Side-chain swaps in a minibinder against nucleoside 2-deoxyribosyltransferase

The target was nucleoside 2-deoxyribosyltransferase from Roseobacteraceae.

Target sequence: MKYYVSGALQGSDNLKEARAVYERAGKAIQTAGAMAYVPHTNTDPETNVSLDSHSVFRTDLDEIKKADALVVFLNEPSLGVGAEIAIALSMGKQLLPVVFSGKPYSRFVGGMLEAHGVSVQQYKTVSELEDIIAKHVSDHLAGDESQNLCNAV

Starting binder sequence: RRRRRRRRQLEEALRLLAELLEYAGSDDYAREAPGMSRETIEREVRNVLAYAEALEEEAEEEQ

A model of the two together, with the target as the first chain:
């Protein structure tokens, strides 16, 4: 079971805070018993060499293909996140789109998700976000192999 | 047949990315991201194009 964590890495005034939230999401996934890929830990914008951009996106695409689900942050406008959503939906991946409570997000992205029957969840605190993620991971594991998971007590 | 579904999925992804690029040039995007600099927008468009290129390479490898 593997999750890809998608979120804006550029164009935000609070990039450091955003990256910290993505890392906490990754840890919540791991604590709940799944593997997590958090792109900025491999594709740090500070090492942004334009000649390597193709290799970075090839790596991220491979990770999306390997993932069973994506946690997708809609807090900031991001065409990169939009592209990852489009790819994931086309490949039939499960999506958990999240947004900070009351924050508006792209109507185009919202429409794309709605057309595929995917609901956006809101969170008011990082602890609530972590609980939402943990429940999603637990429900996913239980839905597939509930009999096998009974022996984990 | 053995890979027709995967090719269709890749083609659908490319179609959605093309729609995303049309949105990126629209008045709707400009209204939704009013504080985003021109340099940031151009970089975001290049990121979408990089995904499209990676998908096209994937489609070629699937043949």
């Amino acid at each position: 079971m593997k999750y890809y964590v998608s979120g804006a890495l550029q164009g935000s005034d609070n990039l450091k805070e955003a990256r910290a939230v993505y890392e906490r999401a990754g840890k919540a996934i791991q604590t709940a018993g799944a593997m997590a890929y958090v792109p900025h830990t491999n594709t740090d914008p500070e090492t942004n060499v334009s000649l390597d951009s193709h290799s970075v996106f090839r790596t991220d695409l491979d990770e999306i293909k390997k993932a069973d689900a994506l946690v997708v942050f809609l807090n900031e406008p991001s065409l990169g996140v939009g592209a990852e959503i489009a790819i994931a939906l086309s490949m039939g991946k499960q999506l958990l789109p999240v947004v900070f409570s009351g924050k508006p997000y792209s109507r185009f992205v919202g429409g794309m998700l709605e057309a595929h029957g995917v609901s956006v969840q809101q969170y008011k605190t990082v602890s609530e976000l972590e609980d939402i993620i943990a429940k999603h991971v637990s429900d996913h594991l239980a839905g597939d192999e509930s009999q096998n998971l009974c022996n984990a007590v | 047949r053995r890979r027709r579904r995967r090719r269709r999925q890749l083609e659908e992804a490319l179609r959605l990315l093309a729609e995303l690029l049309e949105y990126a040039g629209s008045d709707d995007y400009a209204r939704e991201a009013p504080g985003m600099s021109r340099e940031t927008i151009e970089r975001e468009v290049r990121n979408v194009l990089a995904y499209a290129e990676a998908l096209e390479e994937e489609a070629e490898e699937e043949q």

All structures and binding effects were computed rather than measured, and may be mistaken.

1. The first trial applied A13Y, R31Q and E44N to the starting binder. A13 had made a backbone hydrogen bond to target S90, R31 had sat near the like-charged target R107, and E44 had rested against target S78 and L79, hydrogen-bonding to the latter's backbone. The predicted result was a large loss of binding relative to the start. No reliable bound arrangement emerged. Asparagine may have been too short to replace E44, or tyrosine too bulky to replace A13.

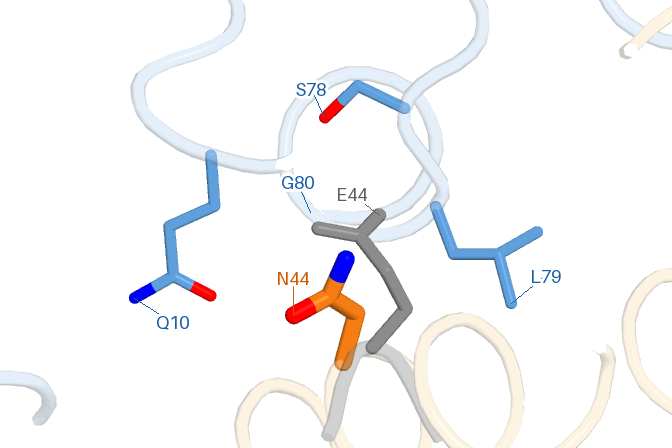
E44N overlaid on the earlier pose near target Q10, S78, L79 and G80, with the old side chain gray, the new one orange and target residues blue. Dashes in these pictures mark polar contacts in a single prediction; some don't hold up in repeat predictions, and the text doesn't count them.

2. The starting design, still the current lead, next received Y29W in helix 2 and V45I in helix 3. Y29 had leaned on target L79, which V45 only grazed. Affinity was estimated to be far lower than that of the lead. The variant could not be placed with confidence; both swaps added bulk, which may have crowded the space around target L79.

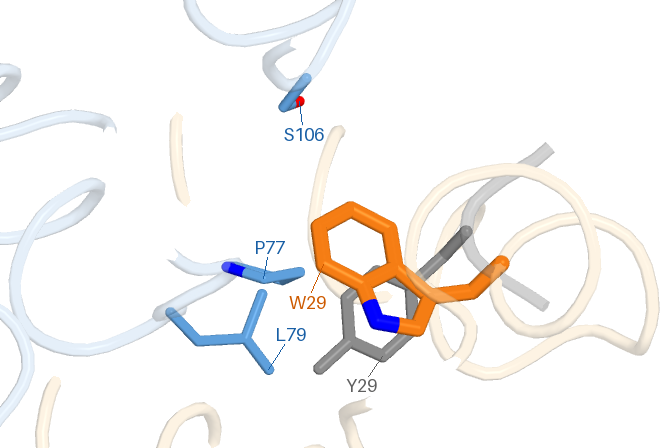
Y29W overlaid on the earlier pose, with target P77, L79 and S106.

3. Y51R and E61A both altered helix 3. Y51 had lain against target F57, D60, L61, A83, E84 and I87, with a hydrogen bond to E84, while E61 had formed a salt bridge with target R58. The predicted effect was to weaken binding. R51 formed a salt bridge with target E84 but gave up the ring's other contacts, and A61 had no lasting partner. Charge pairing apparently could not replace broad aromatic packing, although the swaps were not tested separately.

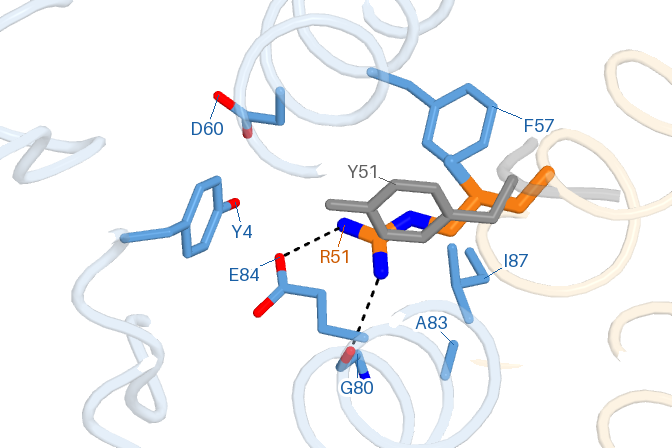
Y51R among target Y4, F57, D60, G80, A83, E84 and I87.

4. E44K and E61D changed the binder glutamates that had engaged the target's S78–L79 segment and R58, respectively. In the model, the variant's binding fell far short of the current lead's. There was no dependable complex to inspect, but lysine's side chain cannot accept a hydrogen bond from a backbone amide, making loss of the link to target L79 a plausible cause.

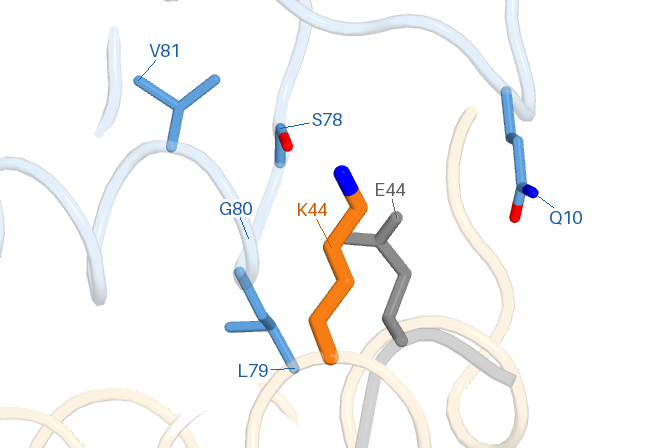
E44K overlaid on the earlier pose, with target Q10, S78, L79, G80 and V81.

5. This trial combined T40S, N47I and Y51K in helix 3. T40 had made no persistent contact, N47 had touched target F57, and Y51 had spanned the target helices bearing F57 and E84. The swaps were predicted to reduce affinity. S40 stayed uninvolved and I47 still met target F57. K51 paired with target E84 and lay along A83 and I87, but no longer reached F57, D60 or L61. As with arginine, a flexible chain seemed to cover this surface less well than a ring.

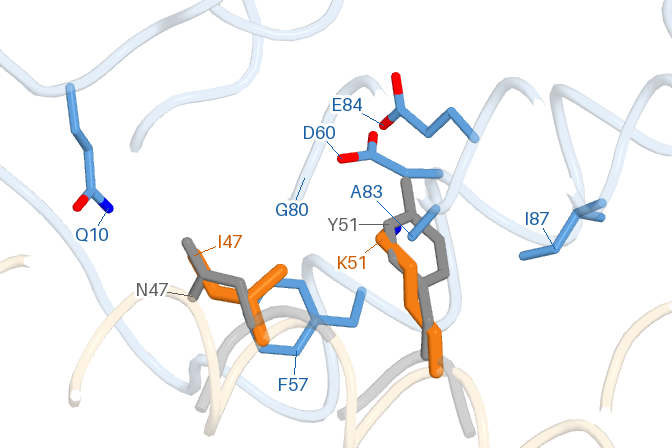
Y51K and N47I with target Q10, F57, D60, G80, A83, E84 and I87.

6. Y23R, Y51H and A54G were introduced together. Y23, in helix 1, had contacted target L79 and F108 and hydrogen-bonded to S106; Y51 had covered the patch around target E84, and A54 had brushed target R58 and L61. So edited, the binder was expected to bind much less strongly. Its position on the target was uncertain. Losing both tyrosines probably removed important packing, and glycine may also have loosened helix 3.

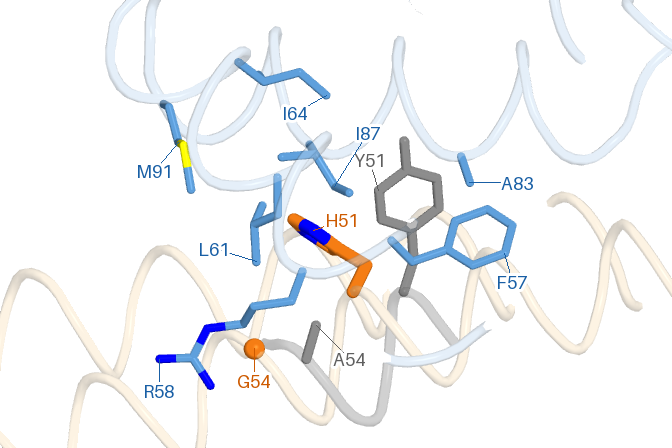
Y51H and A54G overlaid on the earlier pose, with target F57, R58, L61, I64, A83, I87 and M91.

7. E12Q and E61I replaced a helix 1 glutamate that had rested on target S90 and the helix 3 glutamate paired with target R58. Computed binding was about level with the current lead, which was retained. Q12 kept the contact with target S90, whereas I61 made no stable contact. Neither charge therefore seemed essential, which pointed to Y51R and E44K as the likelier causes of the losses in trials 3 and 4.

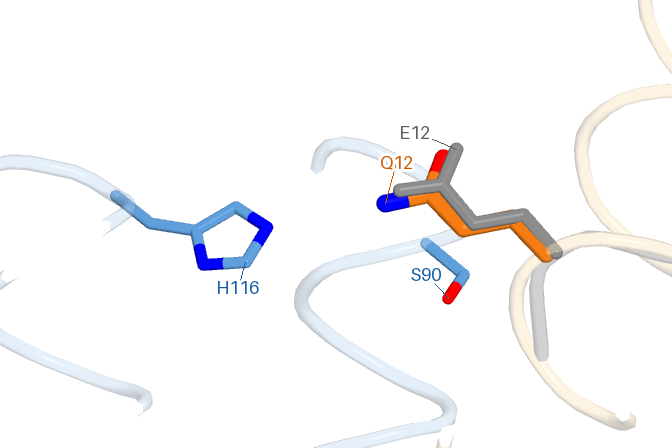
E12Q beside target S90 and H116.

8. E12S was paired with A50I in helix 3. E12 had touched target S90, and A50 had touched target F57. The variant's affinity was estimated to be higher, and it became the current lead. S12 hydrogen-bonded to target S90, while I50 extended across target S53, H54 and F57. Binder L16 and V48 also gained contacts with target M112 and A83, respectively. Either the small hydroxyl partner or the larger hydrophobic surface could have supplied the gain.

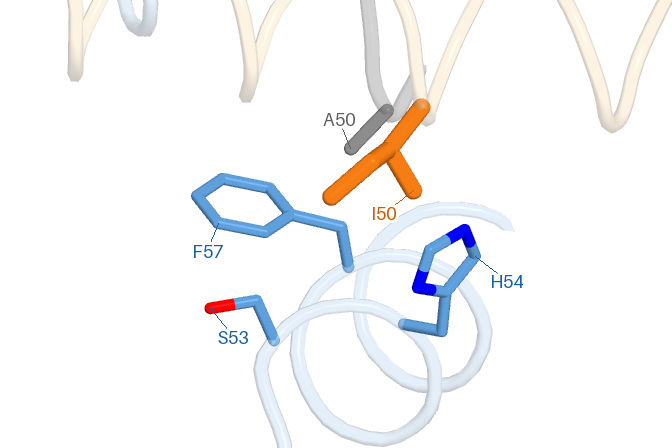
A50I with target S53, H54 and F57.

9. S12T and Y51L were made on this new lead, where S12 had hydrogen-bonded to target S90 and Y51 to target E84, amid extensive ring packing. Their modelled effect was to weaken binding greatly. T12 touched target S90 without the hydrogen bond, and binder A13 lost its bond there too. L51 retained only target F57 and L61. Leucine offers no polar group to target E84 and appeared to serve just one side of the site, though threonine may have shared the blame.

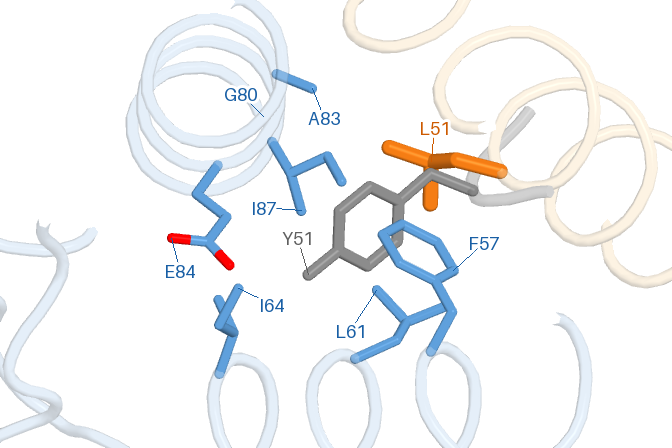
Y51L among target F57, L61, I64, G80, A83, E84 and I87.

10. The next swaps were A13G, E44D and E57K. A13 had bonded to target S90, E44 to the backbone of target L79, and E57 had formed a salt bridge with target R58. Predicted binding underperformed the current lead by a wide margin. G13 only skimmed target A86 and S90, D44 touched target L79 without a hydrogen bond, and K57 set a positive charge beside target R58. Aspartate's shorter reach, glycine's flexibility and charge repulsion could each have contributed.

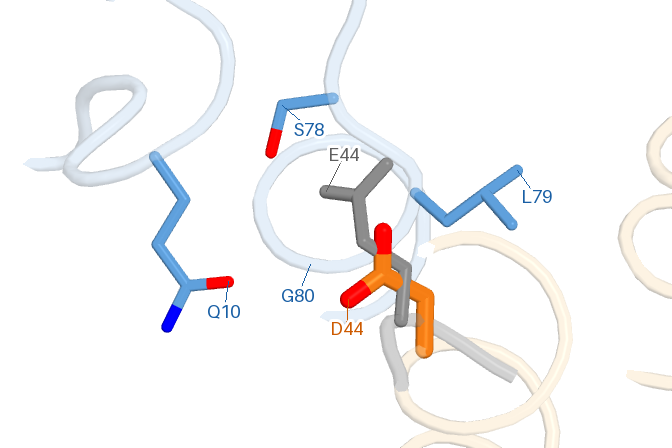
E44D with target Q10, S78, L79 and G80.

11. A24S, E32K and E57D altered all three binder helices. A24 had contacted target L79, and E57 had paired with target R58. E32 had hydrogen-bonded to target S106 and the R107 backbone, besides forming a salt bridge with R107. These swaps sharply reduced the computed affinity. No trustworthy placement was found. Reversing the charge beside target R107 was a likely liability, but its effect was not isolated.

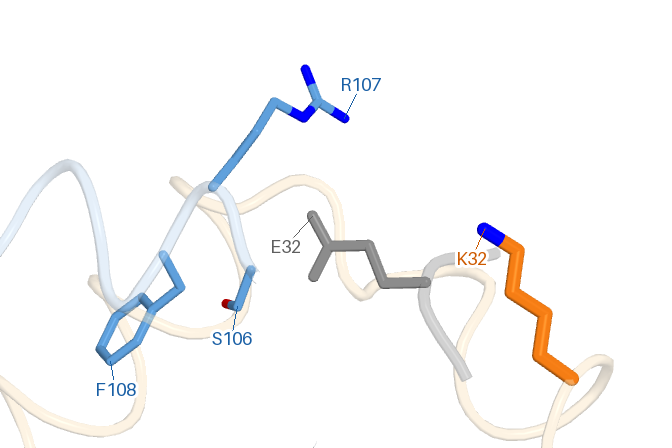
E32K overlaid on the earlier pose, with target S106, R107 and F108.

12. Y29Q and A54F replaced binder residues that had lain against target L79 and R58, respectively. With these swaps, the binder was predicted to bind far less strongly. The bound geometry remained unresolved. Glutamine may have deprived target L79 of aromatic cover, or the rigid phenylalanine may have fitted poorly at binder position 54.

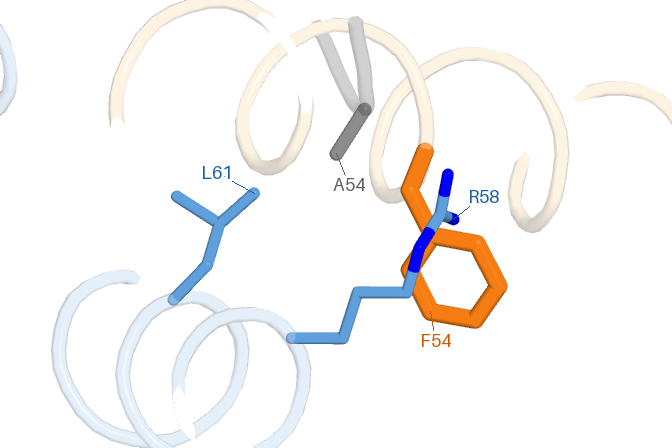
A54F overlaid on the earlier pose, with target R58 and L61.

13. This trial brought together L20F, Y29F and Y51G. L20, in helix 1, had nestled among target L79, G82, A83 and F108; Y29 had met target L79, and Y51 had stretched from target F57 to I87. The calculation returned a large loss of binding against the current lead. Contacts could not be assigned reliably. Removing the Y51 side chain was probably costly in itself, so little could be concluded about either phenylalanine.

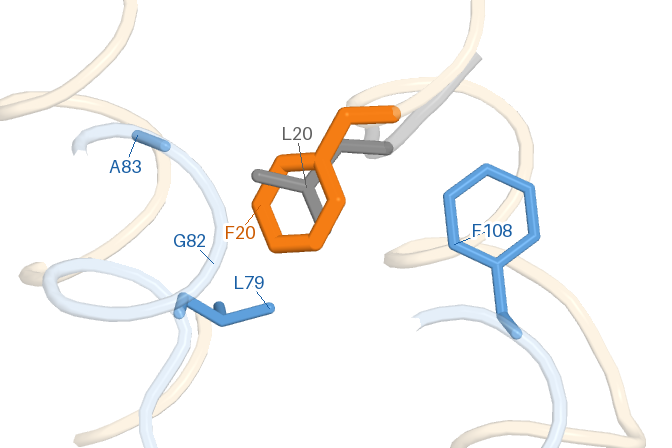
L20F with target L79, G82, A83 and F108.

14. N47D and A54M lay along helix 3, where N47 had touched target F57 and A54 target R58. Affinity was estimated to be close to that of the current lead, and neither swap was kept. D47 still met target F57, and M54 spread over target H54, F57, R58 and L61. However, binder V48 lost target A83 and binder I50 lost target S53. The added packing may have been offset by methionine's flexibility or by placing a charge against an aromatic ring.

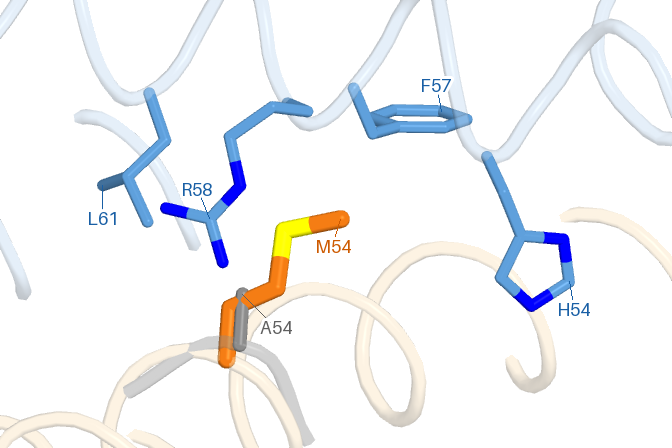
A54M with target H54, F57, R58 and L61.

15. L20M, Y23W and Y29K changed binder residues that had surrounded target L79, with L20 and Y23 also meeting target F108. The predicted consequence was much weaker binding. The model gave no convincing complex. The cluster around target L79 may have depended on particular shapes, and the new charge at binder position 29 was unlikely to suit it.

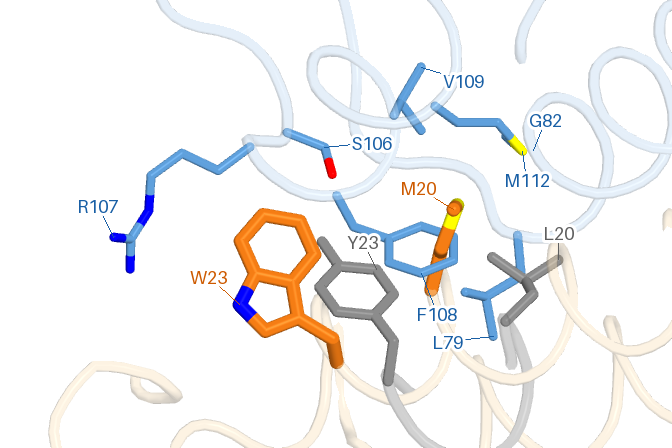
L20M and Y23W overlaid on the earlier pose, with target L79, G82, S106, R107, F108, V109 and M112.

16. L10R in helix 1 accompanied I41V and A54L in helix 3. L10 and I41 had made only glancing contact with target M91 and L79, respectively, and A54 had rested on target R58. The variant outperformed the current lead in predicted binding and replaced it. R10 and V41 had no persistent target contacts, whereas L54 lay against target F57, R58 and L61. Leucine's hydrophobic packing and preference for helices offered the most direct explanation. It was not tested alone, however, and methionine had made similar contacts in trial 14 without a net gain.

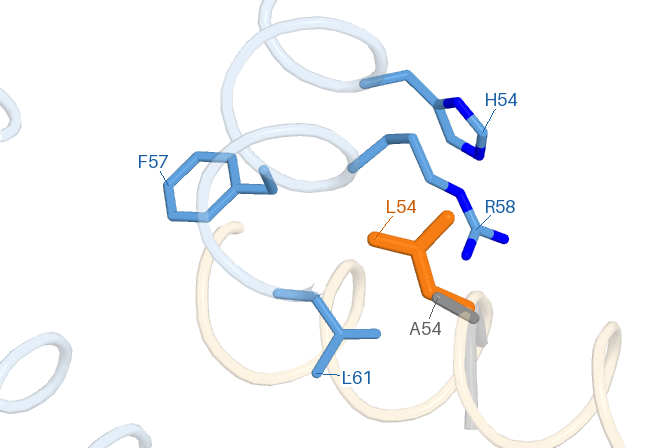
A54L with target H54, F57, R58 and L61.

17. Y29G and E44Q were applied to the updated lead. Both old residues had contacted target L79, with E44 also bonding to its backbone and touching target S78. The pair was computed to reduce affinity severely. No well-defined binding mode remained. Glycine removed the ring altogether, and glutamine, despite its similar length, lacked a charge that may be favorable at the start of the target helix bearing L79.

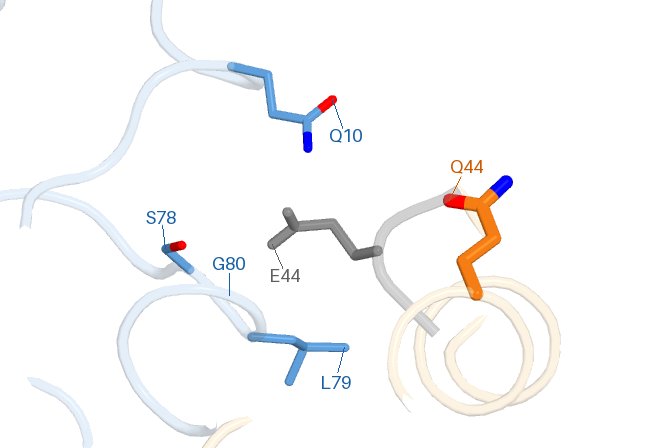
E44Q overlaid on the earlier pose, with target Q10, S78, L79 and G80.

18. P34S and M36L altered the loop between binder helices 2 and 3. P34 had no regular target partner, while M36 had leaned on target P77. The edited binder was expected to bind much more weakly. It could not be positioned reliably, so contacts did not explain the loss. Proline may have held the loop in shape, or branched leucine may have fitted less well than methionine.

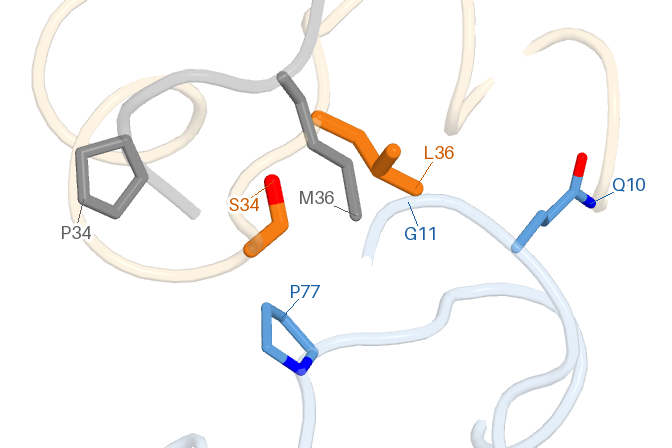
M36L and P34S overlaid on the earlier pose, with target Q10, G11 and P77.

The best design overall came from trial 16. It carried L10R, E12S, I41V, A50I and A54L, had a confidently modelled interface, and was predicted to bind far better than the starting design.

Final binder sequence: RRRRRRRRQRESALRLLAELLEYAGSDDYAREAPGMSRETVEREVRNVLIYAELLEEEAEEEQ

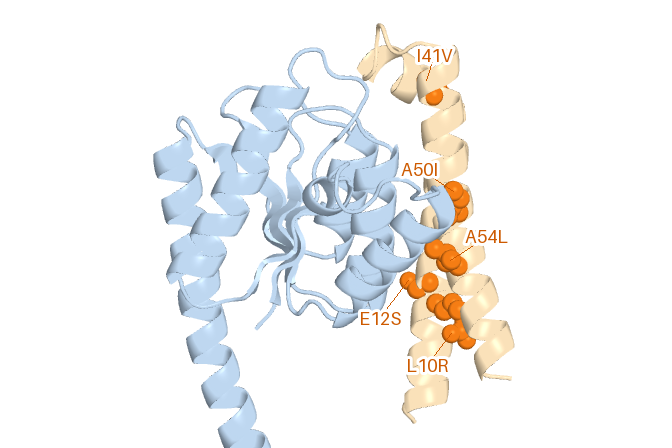
The whole final complex, with the target pale blue, the binder pale orange and side chains that differ from the start shown as orange spheres.

Taken together, the predictions favored a binder that enclosed target L79 with L20, Y23, A24, Y29 and V48, and covered target F108 with L20 and Y23. They favored tyrosine at binder position 51, where it joined broad packing to a hydrogen bond with target E84. Glutamates at binder positions 44, 32 and 57 supplied polar links to the target's L79 backbone, S106–R107 segment and R58, respectively. The improved designs added branched hydrophobic side chains at positions 50 and 54, around target F57, and a small hydroxyl at position 12, facing target S90. The charge at binder position 61 appeared dispensable.

The predictions disfavored every variant that replaced binder Y29, E44 or Y51, even conservatively. They also disfavored those that altered L20 or Y23, replaced the small A13, put lysine opposite target R58 or R107, or changed the P34–M36 loop. Because swaps always came in groups, these preferences were best supported at the positions varied repeatedly.